Q: The target is the PhoP regulatory network protein YrbL from Vibrionales, or possibly one domain of it: MSKILMLGGTAILGSGNERVCYIHPDNPKLCVKVYHTQDEIFKHTKVMRQQNEMEFFYFRSLSLRKVPFLYLPRCYGWVETDLGRGLLFDRIVNDDGSPSQSITELMVQGKISKSEVVEILNNIGDYLNQYKVNICDVNPDHILMQNVNGELIPKIIDGVGSRYNNWKLYIISYCPYFSKKKIKHQWDKMKSMVLGA

The starting design is an 81-residue minibinder: NEDEYEKKFLFMMKFYVYVVENKDKLTKEQKELKKKLEKGFKELSKLYESGKFNDEEVLKYIVEGDLYKEIKDYYKRNKKN

The two are predicted to dock like this:
Amino acid sequence: MSKILMLGGTAILGSGNERVCYIHPDNPKLCVKVYHTQDEIFKHTKVMRQQNEMEFFYFRSLSLRKVPFLYLPRCYGWVETDLGRGLLFDRIVNDDGSPSQSITELMVQGKISKSEVVEILNNIGDYLNQYKVNICDVNPDHILMQNVNGELIPKIIDGVGSRYNNWKLYIISYCPYFSKKKIKHQWDKMKSMVLGA
Amino acid sequence: NEDEYEKKFLFMMKFYVYVVENKDKLTKEQKELKKKLEKGFKELSKLYESGKFNDEEVLKYIVEGDLYKEIKDYYKRNKKN
Repeated sequence: MSKILMLGGTAILGSGNERVCYIHPDNPKLCVKVYHTQDEIFKHTKVMRQQNEMEFFYFRSLSLRKVPFLYLPRCYGWVETDLGRGLLFDRIVNDDGSPSQSITELMVQGKISKSEVVEILNNIGDYLNQYKVNICDVNPDHILMQNVNGELIPKIIDGVGSRYNNWKLYIISYCPYFSKKKIKHQWDKMKSMVLGA
Repeated sequence: NEDEYEKKFLFMMKFYVYVVENKDKLTKEQKELKKKLEKGFKELSKLYESGKFNDEEVLKYIVEGDLYKEIKDYYKRNKKN
């Protein structure tokens, strides 16, 4: 990829404290996560989490462990953009091209029941535990339901890995046995949030 | 202190990252050390899951153990740039 991606003026999928997620200008099935300016980031936090560096490191470790990407987008690595270096991911979209909706959105619309969500979360929890995939930010808004041939496939688009790019990232990446209880605890918390809604 | 423990942990983990990423190119000694690290990490997970130790205590336990010493000794025997 010798060409710089032009993200200025393109569609934004979402924005957080550190990053903006853009639809890839040349491929609507991809998205690019790019940091805000450092001045803008420091308006929201005293410590930069470095989510792009964390996610690149962590997703590469998942690939090296041959974790199947059943409920995760693929990470394709770094790309140069007019807004800085970005991290390239699958964009989760339905097979008809429409945007995939979060679990939260589908519940509010009455399109999915609480019992259906609990079953989906149980399946994701089994996957996370089987393959020792760590979740650092437990939020049903981070789970998009991709419609493929009439079936909804959950995809966790954020909160995967560690909260910070520090020494603990090495543990969850290369010593996954340390994270058993943390994964279960975090997932039980998510189910409680859904059931209390 | 915690900074020194983190540096020693990261030194040890750089070796482990290397042997995981280059599993098809390892020497016999590197394969043996990789197996020891993996066994040691399983044992250490039990201590971590106990909840009895804070982050600094966990780091201290890891870097004061035999695994760190073996990796340090490995690098002394096998200096590479």

Where do they meet?

A: Three binder helices cover a largely hydrophobic target patch made of W167, Y170, I171, Y174, C175, Y177 and F178, with salt bridges to the target's R60 and K168. All structures and binding effects here are computed estimates that experiments would have to confirm.

Q: The first trial is V20I/Y48D. Binder V20, in helix 1, rests on target Y174, and binder Y48, in helix 2, on target F178. What happens?

A: The pair ranks about the same, so the starting design remains the current lead. I20 keeps the Y174 contact, while D48 only grazes F178. Binder V58 now meets F178 and binder D55 pairs with target K182, which may offset the lost aromatic packing.

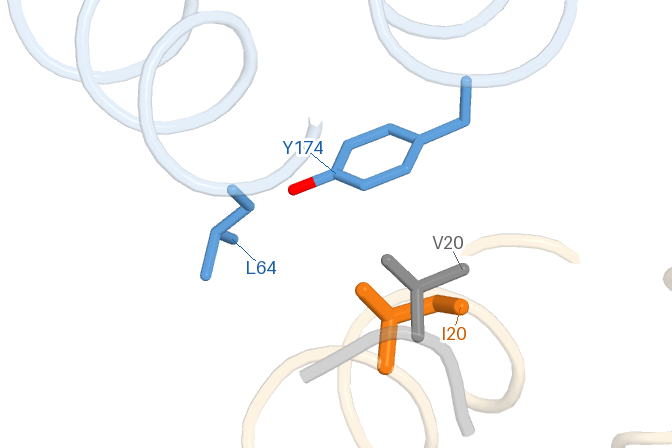
V20I beside target L64 and Y174, with the old side chain gray, the new one orange and target residues blue. Here and below, any dashes link polar atoms that lie close in one sampled model; some don't hold up in repeat predictions, and the text doesn't count them.

Q: What about E21M/E49V? Binder E21 forms a salt bridge with target R60, touches L64 and hydrogen-bonds to Y174. Binder E49 just brushes target Y177, F178, K180 and K181.

A: This is predicted to diminish binding sharply, and no reliable pose emerges. Methionine cannot replace glutamate's salt bridge, a plausible cost, though the valine may contribute too.

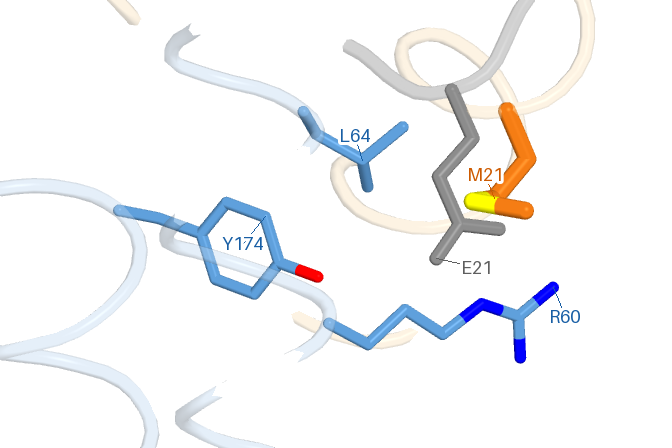
E21M with target R60, L64 and Y174.

Q: In E6W/Y48M, binder E6 starts against target W167, and Y48 against target F178. How does that fare?

A: It ranks far worse. The binder cannot be placed with confidence, so there are no new contacts to explain why or to separate the mutations.

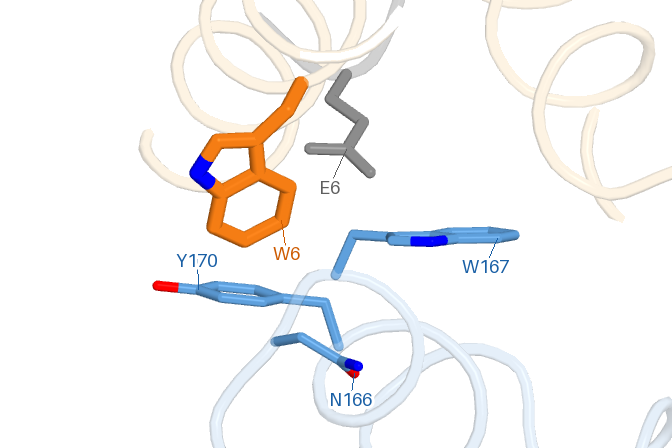
E6W near target N166, W167 and Y170.

Q: E21Y/F41K changes the glutamate that meets target R60, L64 and Y174, plus a helix 2 ring lying on target C175 and F178. What is the effect?

A: It is expected to hurt badly, and the pose is uncertain. Tyrosine removes the charge facing R60, while lysine brings a charge to a hydrophobic contact. Either could be responsible.

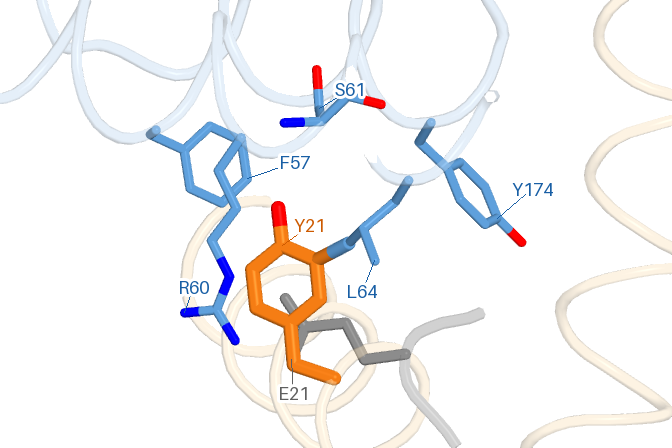
E21Y among target F57, R60, S61, L64 and Y174.

Q: And Y16A/D55N? Binder Y16 leans on target Y174, while D55, in helix 3, touches target W167 and pairs with K168.

A: Predicted binding is greatly diminished, again without a dependable pose. Alanine gives up a broad ring and asparagine gives up a negative charge, so two separate parts of the interface may weaken together.

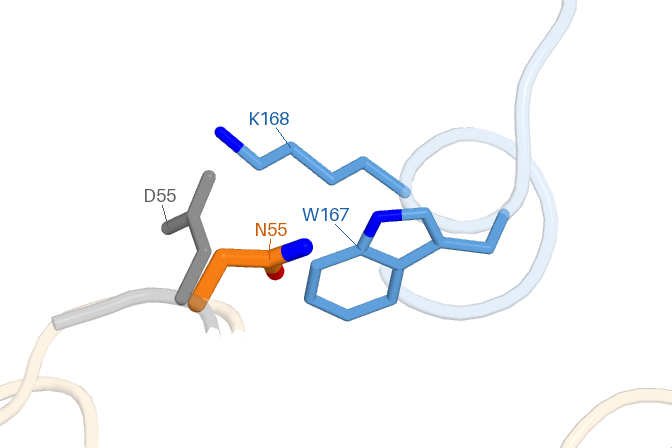
D55N near target W167 and K168, with the variant laid onto the earlier design's pose.

Q: S45F/Y48D falls entirely within helix 2. S45 sits against target Y177 and F178, and Y48 against F178. How does it rank?

A: Far better, and it becomes the current lead. The binder shifts, with F45 nestling among target W167, K168, I171 and F178. D48 lies against W167 and forms a salt bridge with K168. Binder F41 gains target I171, while binder E6 and L10 leave W167. The new ring probably fills a hydrophobic space as aspartate complements the neighboring lysine. Y48D brought no gain alongside V20I, which points to F45 or to the two working together.

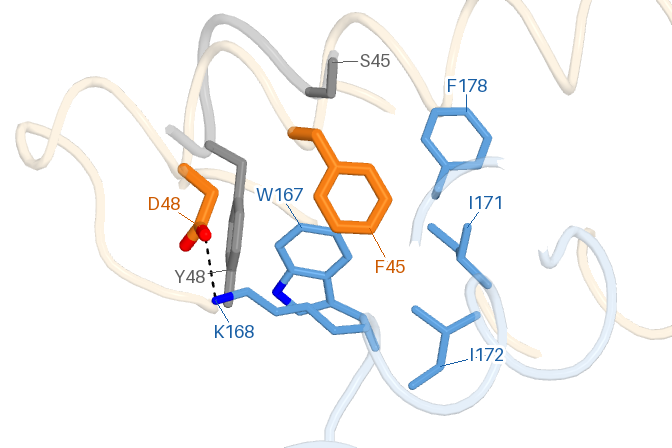
S45F/Y48D with target W167, K168, I171, I172 and F178, the old binder laid onto the new pose.

Q: With those two carried forward, what does V17I/V58D do? Binder V17 touches target Y174, and V58, in helix 3, touches target W167.

A: It is expected to hurt a great deal. Both new residues keep those partners, but binder F45 loses target W167 and K168, even as binder D55 gains a salt bridge to K168. A carboxylate may be costly against the tryptophan, where it would shed some water.

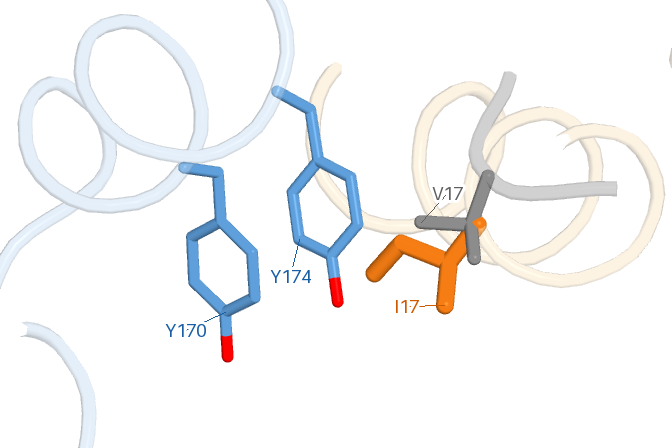
V17I beside target Y170 and Y174.

Q: K23E/F45A alters a binder loop residue with no lasting target contact, and the ring that meets target W167, K168, I171 and F178. What follows?

A: The variant ranks far worse. The pose moves, A45 touches target Y177 and F178, and binder F41 loses I171 and F178. Binder E6 and L10 return to W167, as in the starting design. That suggests the ring holds this lead in position, though an effect of the charge reversal cannot be excluded.

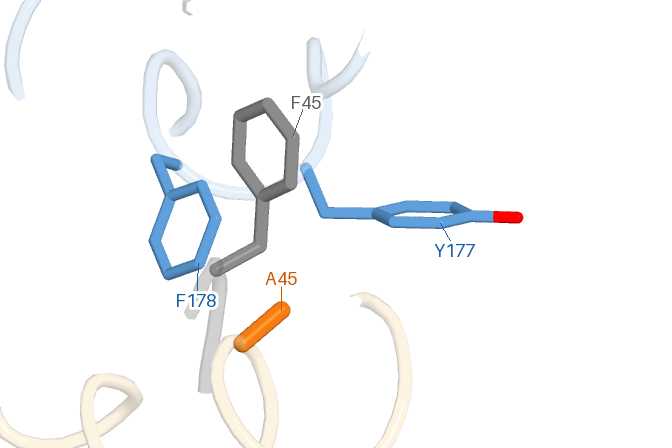
F45A with target Y177 and F178, the old binder laid onto the new pose.

Q: How about Y16H/L44P? Binder Y16 now covers target Y174 and C175, and binder L44 contacts target W167.

A: These mutations are predicted to diminish binding severely, leaving no trustworthy pose. Proline lacks the backbone NH that a helix uses for hydrogen bonding and probably disrupts helix 2. Histidine also offers less packing surface than tyrosine.

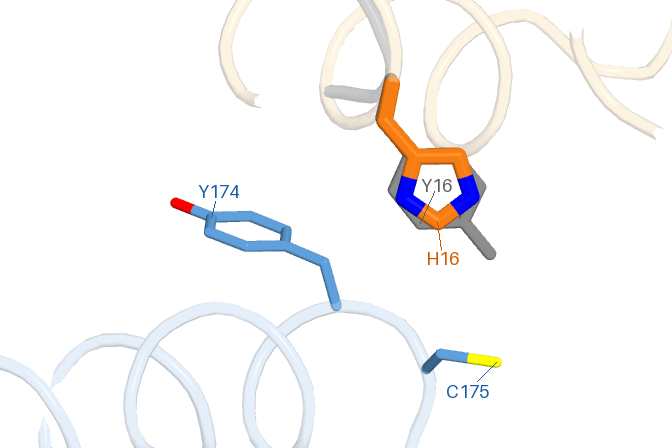
Y16H near target Y174 and C175, with the variant laid onto the earlier design's pose.

Q: V17I/V58N replaces the binder valines facing target Y174 and W167, respectively. Where does it land?

A: It ranks worse than the current lead. I17 and N58 retain those contacts, and binder E38 reaches target C175. The drop is smaller than with V17I/V58D, suggesting that a neutral amide is easier to accommodate than a charge at position 58.

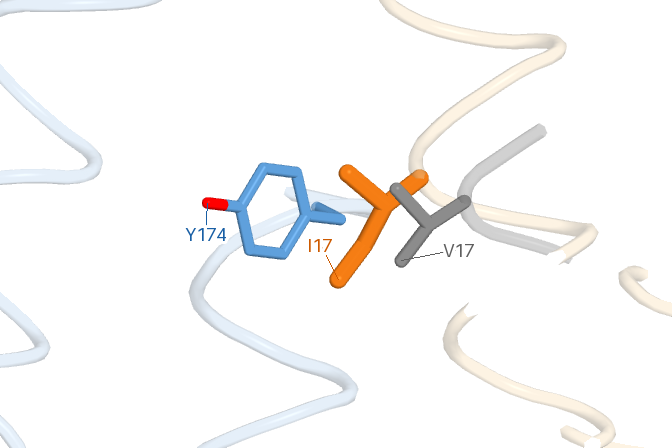
V17I next to target Y174.

Q: In V17Y/D48S, binder V17 rests on target Y174, while D48 touches target W167 and is salt-bridged to K168. What is predicted?

A: The combination is expected to hurt considerably. Y17 still meets Y174, and S48 still meets W167, but the salt bridge to K168 becomes a hydrogen bond. The lost charge pairing may matter, as may the bulk of tyrosine at 17.

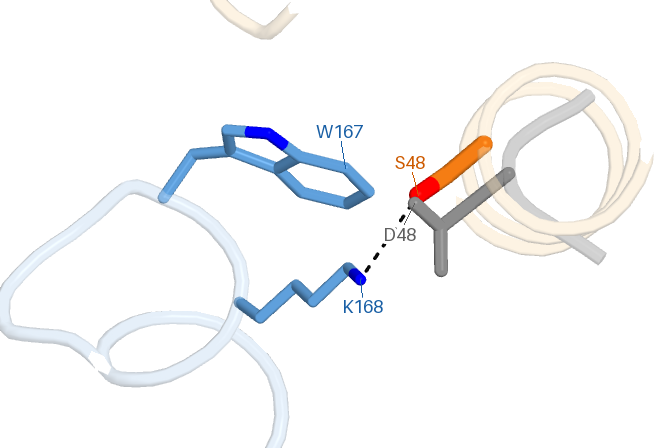
D48S with target W167 and K168.

Q: What of L10Y/V17I, both in helix 1? L10 lies against target Y170, and V17 against target Y174.

A: This pair is predicted to boost binding, and it joins S45F/Y48D in the current lead. Y10 and I17 keep the same partners. Binder E49 gains a salt bridge to target K181, while binder F9 leaves Y170 and D48 loses its packing against K168, though not the salt bridge. Slightly larger side chains may fit the two target tyrosines better. V17I also appears in two poorer variants, but always with a change at 58, so its own contribution is unresolved.

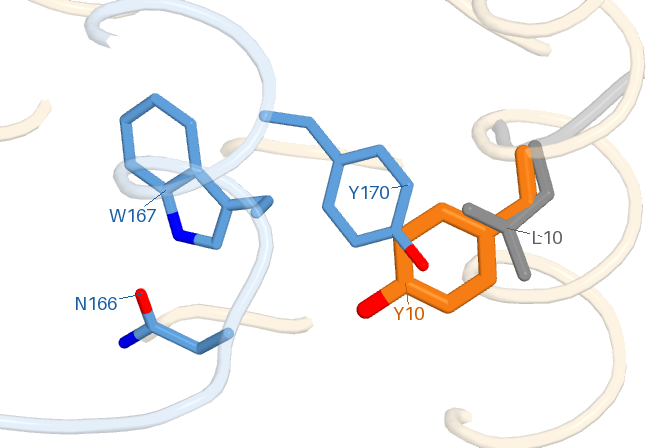
L10Y near target N166, W167 and Y170.

Q: From that design comes E21D/L44V. Binder E21 by now only skims target L64 and Y174, and L44 sits against target W167. How does it compare?

A: It ranks far worse. The binder shifts, D21 has no consistent contact, and V44 stays on W167. Binder F41 loses target I171, and F45 loses W167 and K168. Valine is shorter than leucine and less suited to a helix, so it may unsettle its neighbors, although the shortened acid could also play a part.

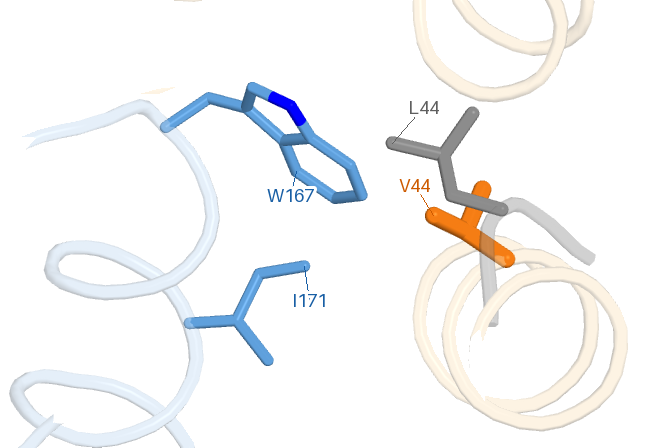
L44V beside target W167 and I171.

Q: And G40R/F45A? G40, in helix 2, makes no regular contact with the target, whereas F45 touches target W167, K168, I171 and F178.

A: Predicted binding is essentially unchanged, and the current lead stays. R40 finds no stable partner, and A45 keeps only F178. Binder F41 loses I171, but binder E6 regains W167, F9 regains target Y170, and Y10 hydrogen-bonds to the backbone of W167. Helix 1 may be compensating through a bond that the leucine at 10 could not offer in the K23E/F45A trial.

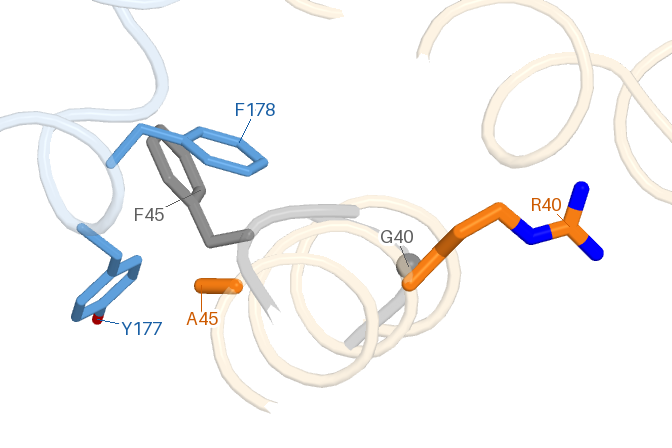
G40R/F45A with target Y177 and F178, the old binder laid onto the new pose.

Q: F45W/L59W changes that same phenylalanine, along with a helix 3 leucine touching target W167. What happens?

A: The two tryptophans are expected to hurt substantially. Each keeps its predecessor's partners, and binder Y16 gains a hydrogen bond to the backbone of target Y174. However, binder D55 loses its hydrogen bond and packing with W167, and binder F9 loses target I171. The added bulk probably crowds the area around W167.

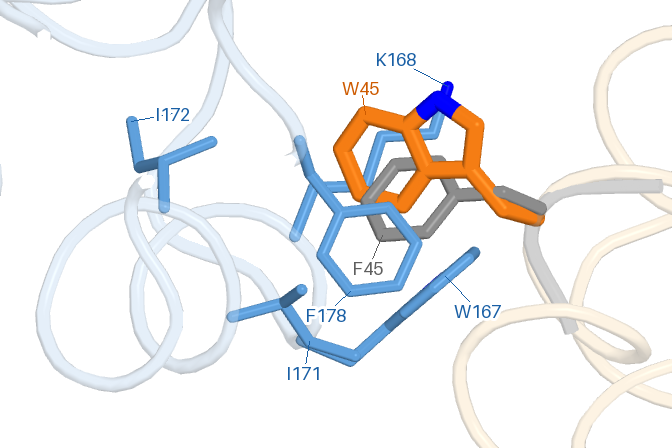
F45W among target W167, K168, I171, I172 and F178.

Q: In F41L/F45A, both original binder rings touch target I171 and F178, with F45 also reaching W167 and K168. How does it rank?

A: About level with the current lead, so it is not adopted. L41 meets target C175 and F178, and A45 meets F178. Binder E49 loses its salt bridge to target K181, but binder E6 and Y10 settle against W167, with Y10 again bonding to its backbone. This fits the idea that helix 1 can make up for smaller side chains in helix 2.

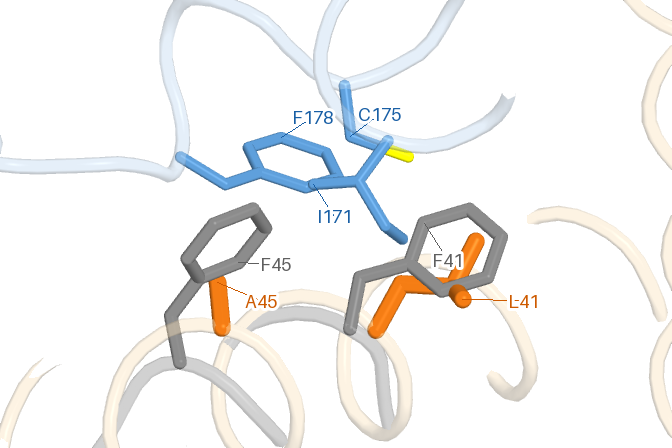
F41L/F45A with target I171, C175 and F178, the old binder laid onto the new pose.

Q: Which design is best overall?

A: The one carrying L10Y/V17I/S45F/Y48D. It ranks far better than the start, and its interface is predicted with confidence. Its sequence is: NEDEYEKKFYFMMKFYIYVVENKDKLTKEQKELKKKLEKGFKELFKLDESGKFNDEEVLKYIVEGDLYKEIKDYYKRNKKN

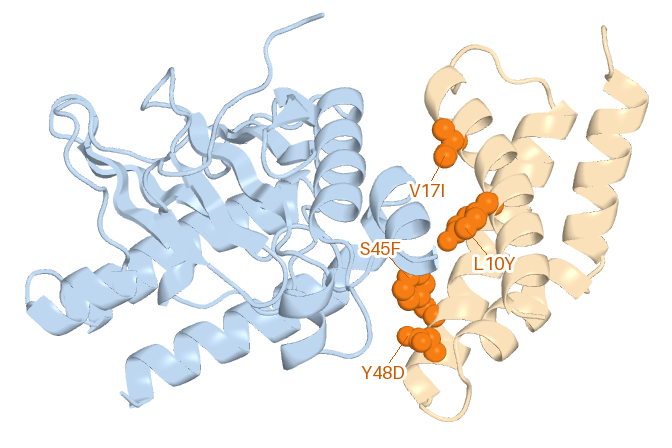
The final complex, with the target pale blue, the binder pale orange and side chains that differ from the start as orange spheres.

Q: What does this target want from a binder?

A: The predictions favor hydrophobic coverage with acidic residues at its edges. In binder helix 1, aromatic F9 and Y10 and flexible M13 together cover target W167, Y170 and I171, while Y16 and aliphatic I17 and V20 surround target Y174. In helix 2, phenylalanines at 41 and 45 cover target I171 and F178, and acids at 48 and 49 pair with target K168 and K181. Alanine at 45 is tolerated in the two variants that also have Y10, though it brings no gain. Around target W167, the favored binder residues are aliphatic L44, V58 and L59, with D55 supplying a hydrogen bond.

Because the mutations come in pairs, the warnings are tentative. The predictions disfavor polar residues at binder position 58, lysine at 41, proline or valine at 44, tryptophans at both 45 and 59, and smaller residues at 16. They also favor keeping the acids at 48 and 55, and leaving E21 alone, since every variant that replaces it ranks far worse.